Scientist: The target is mitochondrial division protein 1 from Aspergillus. Its site is a surface of strands and loops, mixing aromatic rings with serines and acidic residues.

The target sequence: MQTLEGHSGSVSSVAFSGNGQLLASSPDDSTIKLWDAATGALKHTLEGHSDLVYSGAVYSVAFLGDGQLLASGSGDKTVKLWDIATGTLKYTLEGHSGTVFSVTFSGDGQLLASGSDDNTIKLWNTITGALKHNISTDRVATNIEFSEHLPLLTTNIGSFDIRNYYESFSTSSEKVAEVSLSADRWVTIQGQRELWLPPNYCPSSSTVKNSTIAFGSTSGRVAIIAFSVM

The starting nanobody: QVQLVESGGGLVRPGGSLRLSCAASGSDFRFNIMGWYRQAPGKQRELVARIYDNGGTEYADSVKGRFTISRDNAKNAVYLQMNSLKPEDTAVYYCNALQRGIRVEMYWGQGTQVTVSS

Colleague: All structures and binding effects here are computed, not measured. Numbering runs sequentially along each chain, not by an antibody scheme, and every change is in the binder.

Scientist: What does p.Gly56Ala + p.Gly101Leu do?

Colleague: It is predicted to weaken binding. Ala56 in CDR2 gains packing against target Tyr54, but Leu101 in CDR3 loses glycine's backbone hydrogen bonds to target Ser12 and Ser13. That loss may outweigh the gain. The start remains the baseline, the best design so far, on which changes are made.

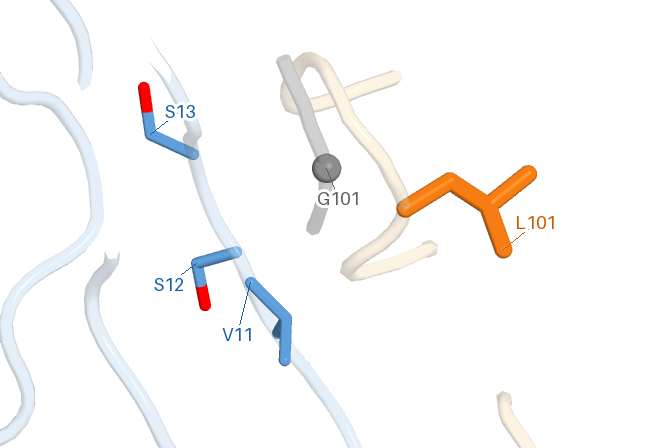
The p.Gly101Leu change, old residue gray and new orange, with target Val11, Ser12 and Ser13 in blue. Each close-up shows one of several predicted models, with close polar atoms joined by dashes; only those that persist from model to model count as bonds in the text.

Scientist: And p.Leu98Tyr + p.Met106Phe, in CDR3?

Colleague: That comes out far behind in the prediction, with no reliable placement. Both original side chains rest against target Phe101, and rigid rings may fit there less easily than flexible aliphatic chains.

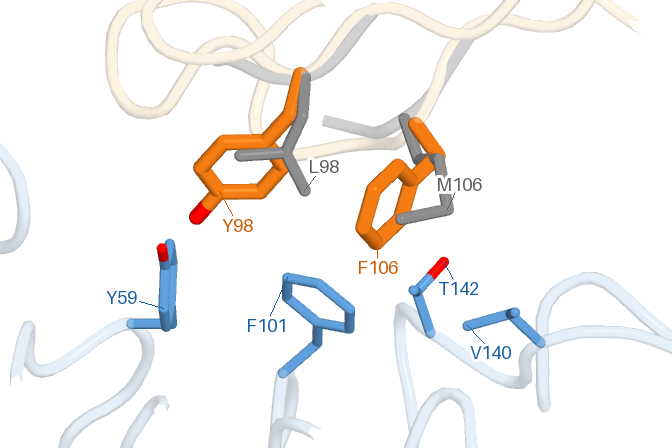
The p.Leu98Tyr + p.Met106Phe changes overlaid on the earlier pose, with target Tyr59, Phe101 and Val140.

Scientist: What about p.Arg50Tyr + p.Arg103Val?

Colleague: It is expected to be a much weaker binder. Arg50 in CDR2 forms a salt bridge with target Asp117, as does Arg103 in CDR3 with target Glu145. Neutral replacements cannot, which may explain why no convincing complex emerges.

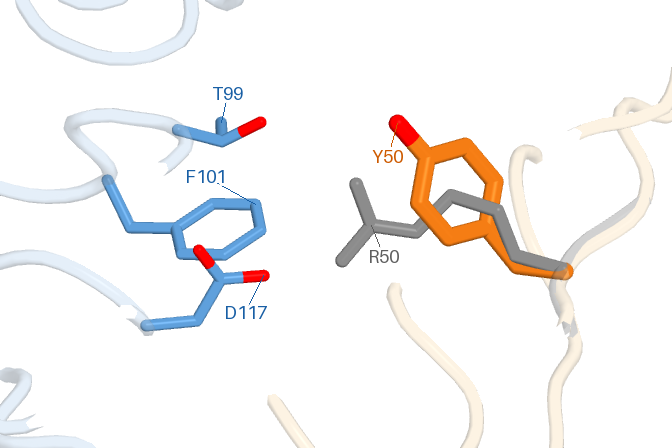
The p.Arg50Tyr change overlaid on the earlier pose, with target Thr99, Phe101 and Asp117.

Scientist: How does p.Asn54Trp + p.Val104Gln fare?

Colleague: It scores far below the baseline, and its docking is uncertain. Asn54 in CDR2 lies against target Tyr54, and Val104 in CDR3 against target Phe101. Added bulk at the former or polarity at the latter could be responsible.

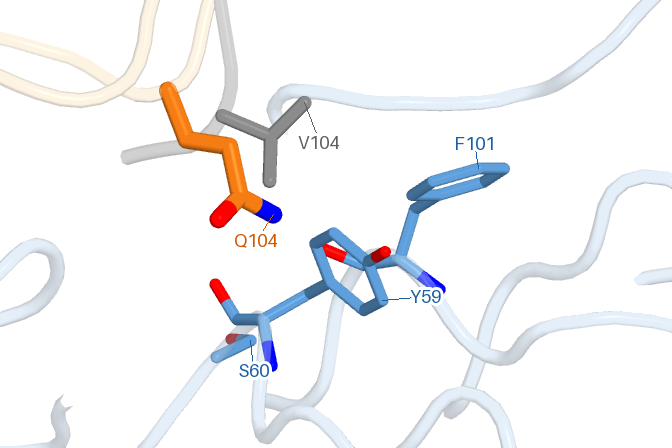
The p.Val104Gln change overlaid on the earlier pose, with target Tyr59, Ser60 and Phe101.

Scientist: And p.Tyr52Leu + p.Arg100Ser?

Colleague: This is expected to reduce affinity sharply, leaving no dependable pose. Tyr52 in CDR2 contacts target Tyr54, while Arg100 in CDR3 hydrogen-bonds to target Ser12 and pairs with target Asp28. Serine has neither arginine's reach nor its charge.

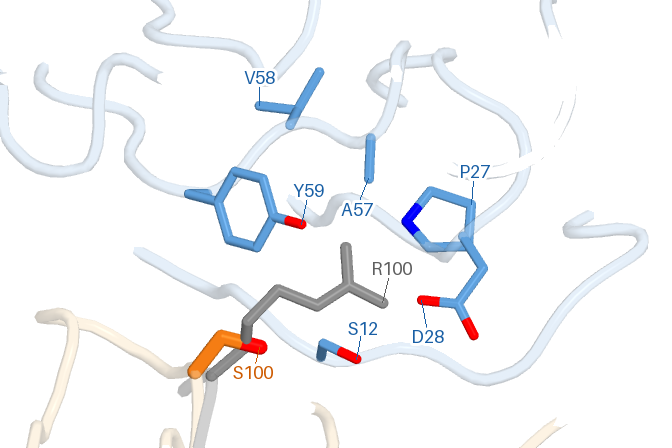
The p.Arg100Ser change overlaid on the earlier pose, with target Ser12, Asp28 and Tyr59.

Scientist: What happens with p.Arg100Ala + p.Val104Tyr?

Colleague: Binding is predicted to weaken greatly, and the new contacts are unclear. The salt bridge to target Asp28 is again impossible, and tyrosine may crowd target Phe101.

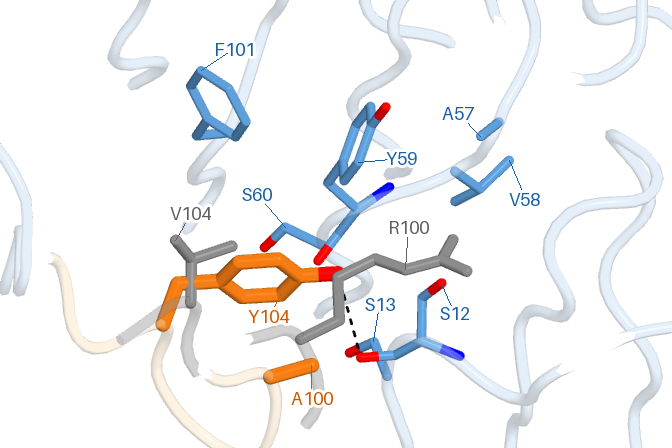
The p.Arg100Ala + p.Val104Tyr changes, with target Ser12, Tyr59 and Phe101.

Scientist: What about p.Asn54Thr + p.Val104Leu?

Colleague: It comes out ahead in the prediction and becomes the baseline. Where the old residues offered packing, Thr54 hydrogen-bonds to target Tyr54, and Leu104's backbone to target Asn143. The binder shifts: its Phe31 meets target Cys202 and Thr218, and its Tyr52 bonds to target Tyr59, while its Ile33 and Arg100 stop packing against that ring. The benefit may come from this repositioning as a whole.

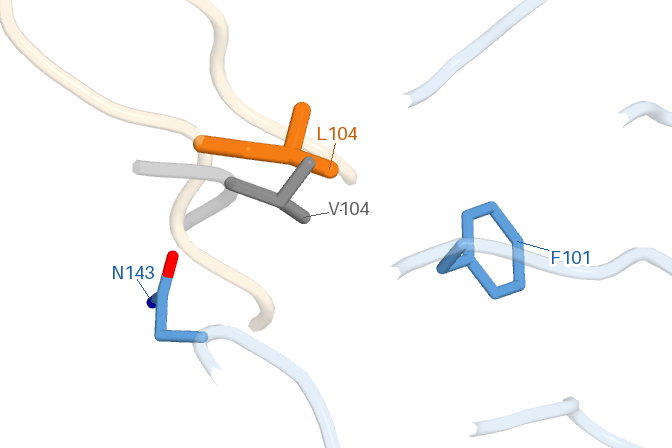
The p.Val104Leu change, with the old binder overlaid on the new pose beside target Phe101 and Asn143.

Scientist: And p.Glu58Ser + p.Gly101Ile?

Colleague: It is predicted to strengthen binding, so both changes join the baseline. Small Ser58 in CDR2 settles against target Tyr54 and Ser55, where glutamate made little contact. Ile101 gives up glycine's backbone bonds, by now to target Ser204 and Ser205, and only grazes the surface. However, binder Ile102 gains a backbone bond to target Pro203, and binder Arg50 a hydrogen bond to target Tyr59, so the effect may be partly indirect.

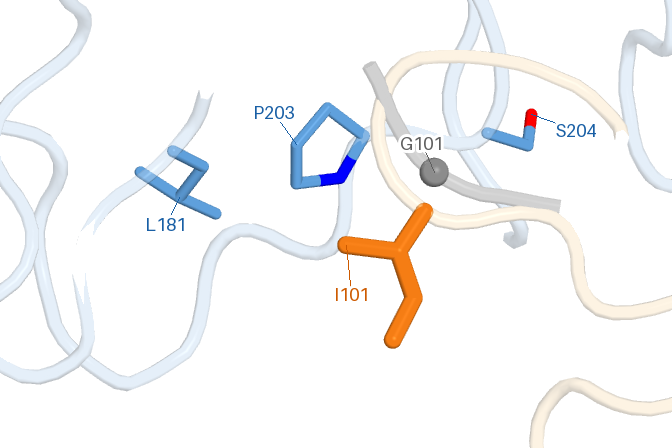
The p.Gly101Ile change, with target Leu181, Pro203 and Ser204.

Scientist: How does p.Phe31Trp + p.Arg103Tyr do?

Colleague: It scores far below the new baseline and cannot be placed reliably. Binder Arg103 now makes little contact, so the likelier cause is tryptophan outgrowing Phe31's CDR1 position against target Cys202 and Thr218, though neither change is isolated.

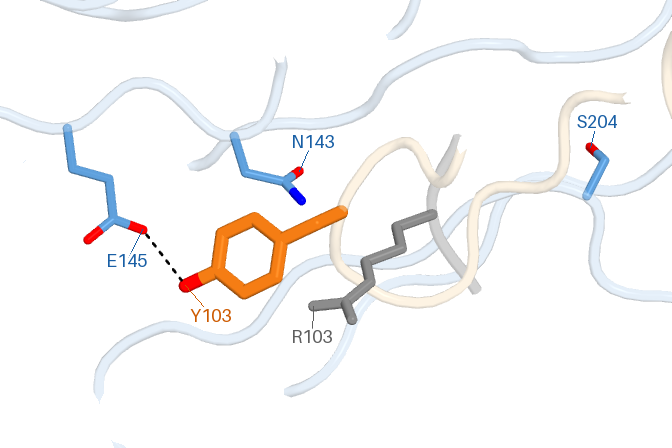
The p.Arg103Tyr change, with target Asn143, Glu145 and Ser204.

Scientist: What of p.Arg100Lys + p.Arg103Lys?

Colleague: That is expected to reduce affinity. Lys103 gains packing against target Asn143, but Lys100 trades arginine's bonds with target Ser12 and Asp28 for bonds to the target's backbone. Charge alone may not replace arginine's broad hydrogen-bonding tip.

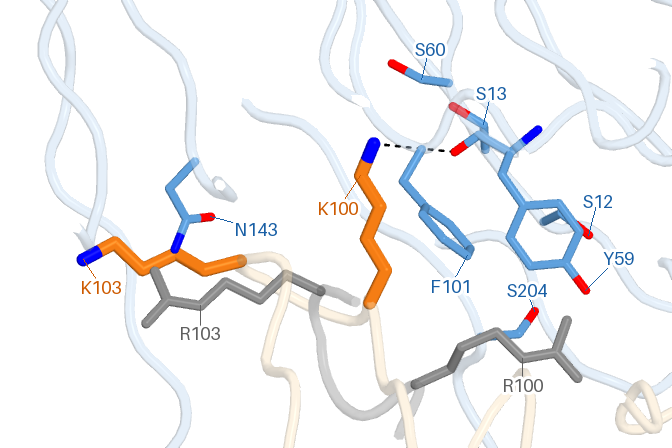
The p.Arg100Lys + p.Arg103Lys changes, with target Ser12, Tyr59 and Asn143.

Scientist: And p.Tyr52Lys + p.Leu104Asn?

Colleague: The design comes out far behind in the prediction. Lys52 gains a salt bridge to target Asp28 but loses tyrosine's hydrogen bonds to target Tyr54 and Tyr59. Asn104 bonds to the backbone of target Phe101 instead of packing against that residue, and the binder shifts. The new polar contacts apparently do not compensate.

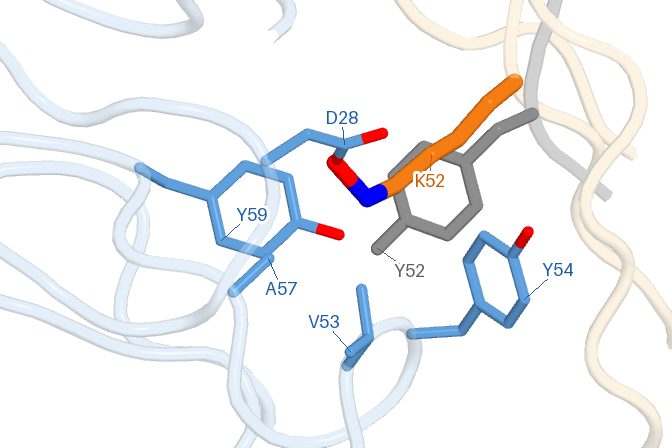
The p.Tyr52Lys change, with target Asp28, Tyr54 and Tyr59.

Scientist: What does p.Leu98Met + p.Ile102Thr do?

Colleague: A much weaker binder is expected. Met98 keeps the contact with target Phe101. Ile102 in CDR3 nestles among target Val179, Leu181, Pro203 and Phe215, whereas the smaller, polar threonine hardly engages them and loses the backbone bonds too. Vacating that hydrophobic patch is the probable cost.

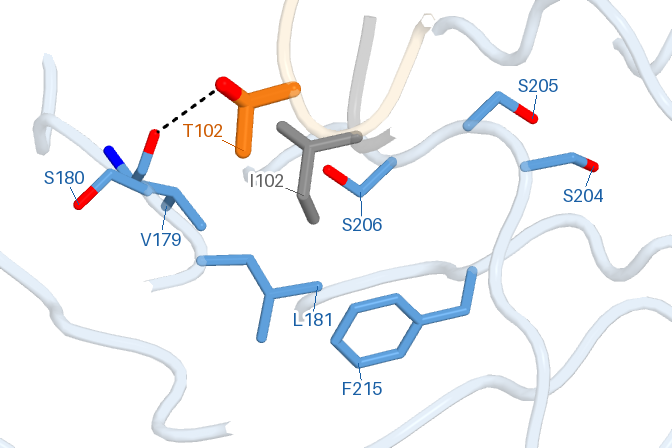
The p.Ile102Thr change, with target Val179, Leu181, Ser206 and Phe215.

Scientist: How about p.Phe31Tyr + p.Asp53Ser?

Colleague: It is predicted to weaken binding substantially. Tyr31 keeps contact with target Cys202 but not Thr218. Ser53 in CDR2 removes a negative charge near target Asp28, yet loses aspartate's hydrogen bond to target Ser10. Binder Arg100 also loses its salt bridge, so any relief from repulsion seems outweighed.

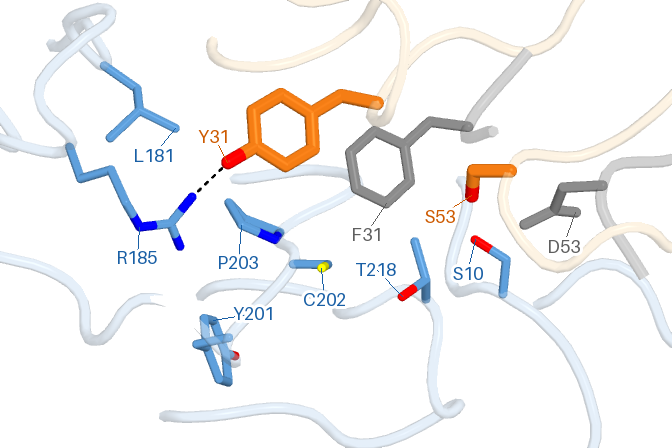
The p.Phe31Tyr + p.Asp53Ser changes, with target Ser10, Cys202 and Thr218.

Scientist: And p.Arg50Trp + p.Thr54Met?

Colleague: That scores far below the baseline, with no trustworthy arrangement. Arg50 links to target Tyr59, Thr99 and Asp117, and Thr54 to target Tyr54. These largely hydrophobic replacements probably cannot sustain that polar network.

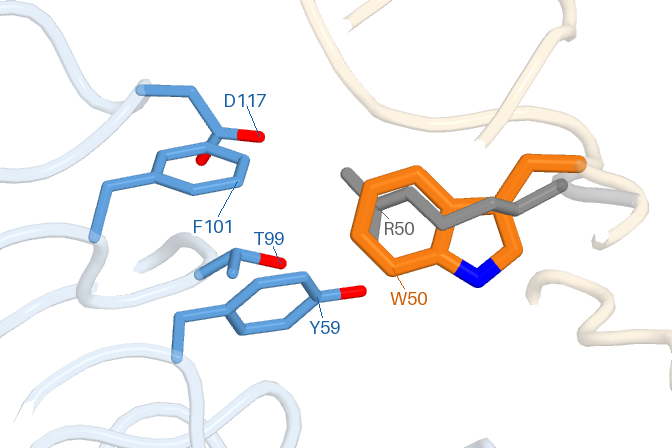
The p.Arg50Trp change overlaid on the earlier pose, with target Tyr59, Thr99 and Asp117.

Scientist: What happens with p.Leu98Ile + p.Ile101Val?

Colleague: It comes out behind in the prediction. Ile98 still meets target Phe101, and Val101 remains peripheral. Binder Ile102 loses its backbone bond to target Pro203, but the contacts otherwise explain little.

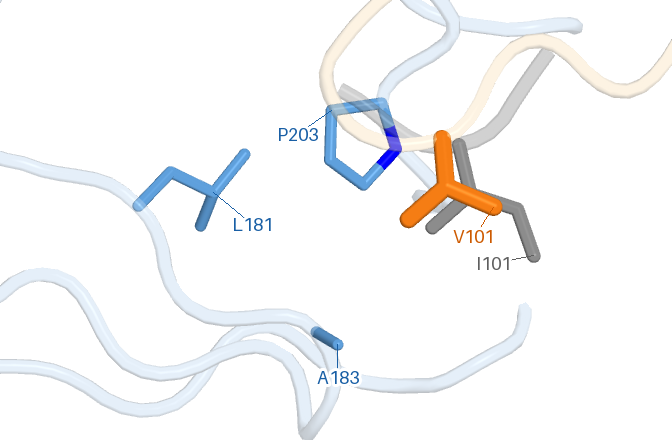
The p.Ile101Val change, with target Leu181, Ala183 and Pro203.

Scientist: How does p.Ile33Asn + p.Leu104Thr fare?

Colleague: It is expected to reduce affinity greatly, and its pose is unresolved. Ile33 in CDR1 only brushes target Tyr59, while Leu104 leans on target Phe101. Threonine may be too short and polar there, though Asn33 could also contribute.

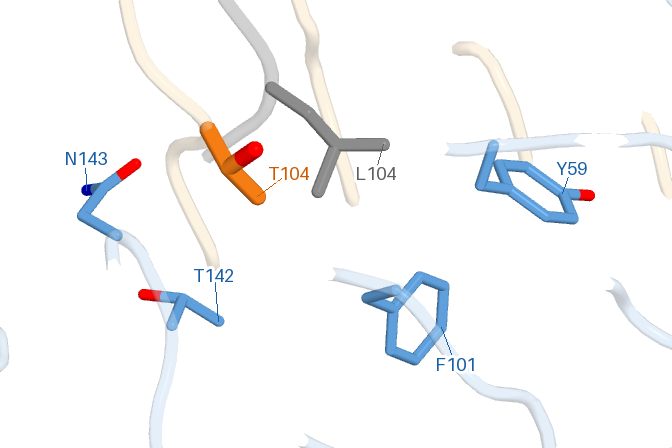
The p.Leu104Thr change, with target Tyr59, Phe101 and Asn143.

Scientist: And p.Asp53Ile + p.Arg100His?

Colleague: This scores far below the baseline, without a credible placement. Isoleucine cannot keep Asp53's hydrogen bond to target Ser10, and histidine, shorter and mostly neutral, is unlikely to keep Arg100's salt bridge to target Asp28.

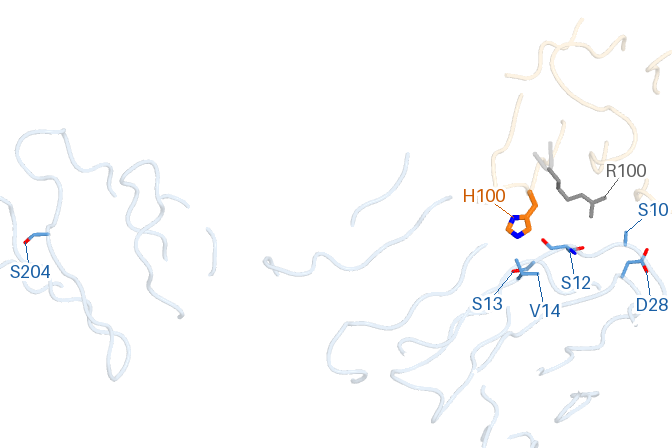
The p.Arg100His change, with target Ser10, Ser12 and Asp28.

Scientist: Which design is best overall?

Colleague: The one carrying p.Asn54Thr + p.Glu58Ser + p.Gly101Ile + p.Val104Leu. It is expected to be a much stronger binder than the start, with moderate confidence in its predicted interface.

Its sequence: QVQLVESGGGLVRPGGSLRLSCAASGSDFRFNIMGWYRQAPGKQRELVARIYDTGGTSYADSVKGRFTISRDNAKNAVYLQMNSLKPEDTAVYYCNALQRIIRLEMYWGQGTQVTVSS

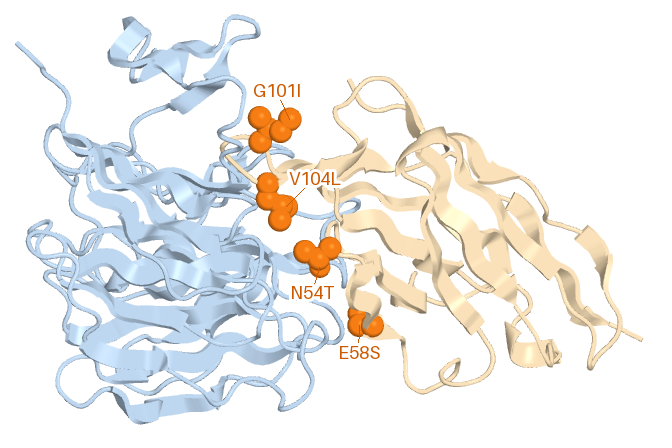
The final complex, target pale blue and binder pale orange, with side chains that differ from the start as orange spheres.

Scientist: So what does this target want from a binder?

Colleague: The predictions favor aliphatic side chains in CDR3: Ile102 in the hydrophobic patch around target Leu181 and Phe215, and Leu98, Leu104 and Met106 around target Phe101. They favor arginine at binder positions 50 and 100, facing target Asp117 and Asp28 respectively. The binder's Phe31 and Tyr52 supply aromatic contacts, and its small, polar Thr54 and Ser58 suit target Tyr54.

Because changes come in pairs, each preference is an inference. Still, the predictions argue against replacing either arginine, putting polar residues at binder positions 102 or 104, crowding target Phe101 with rings, or enlarging binder Phe31.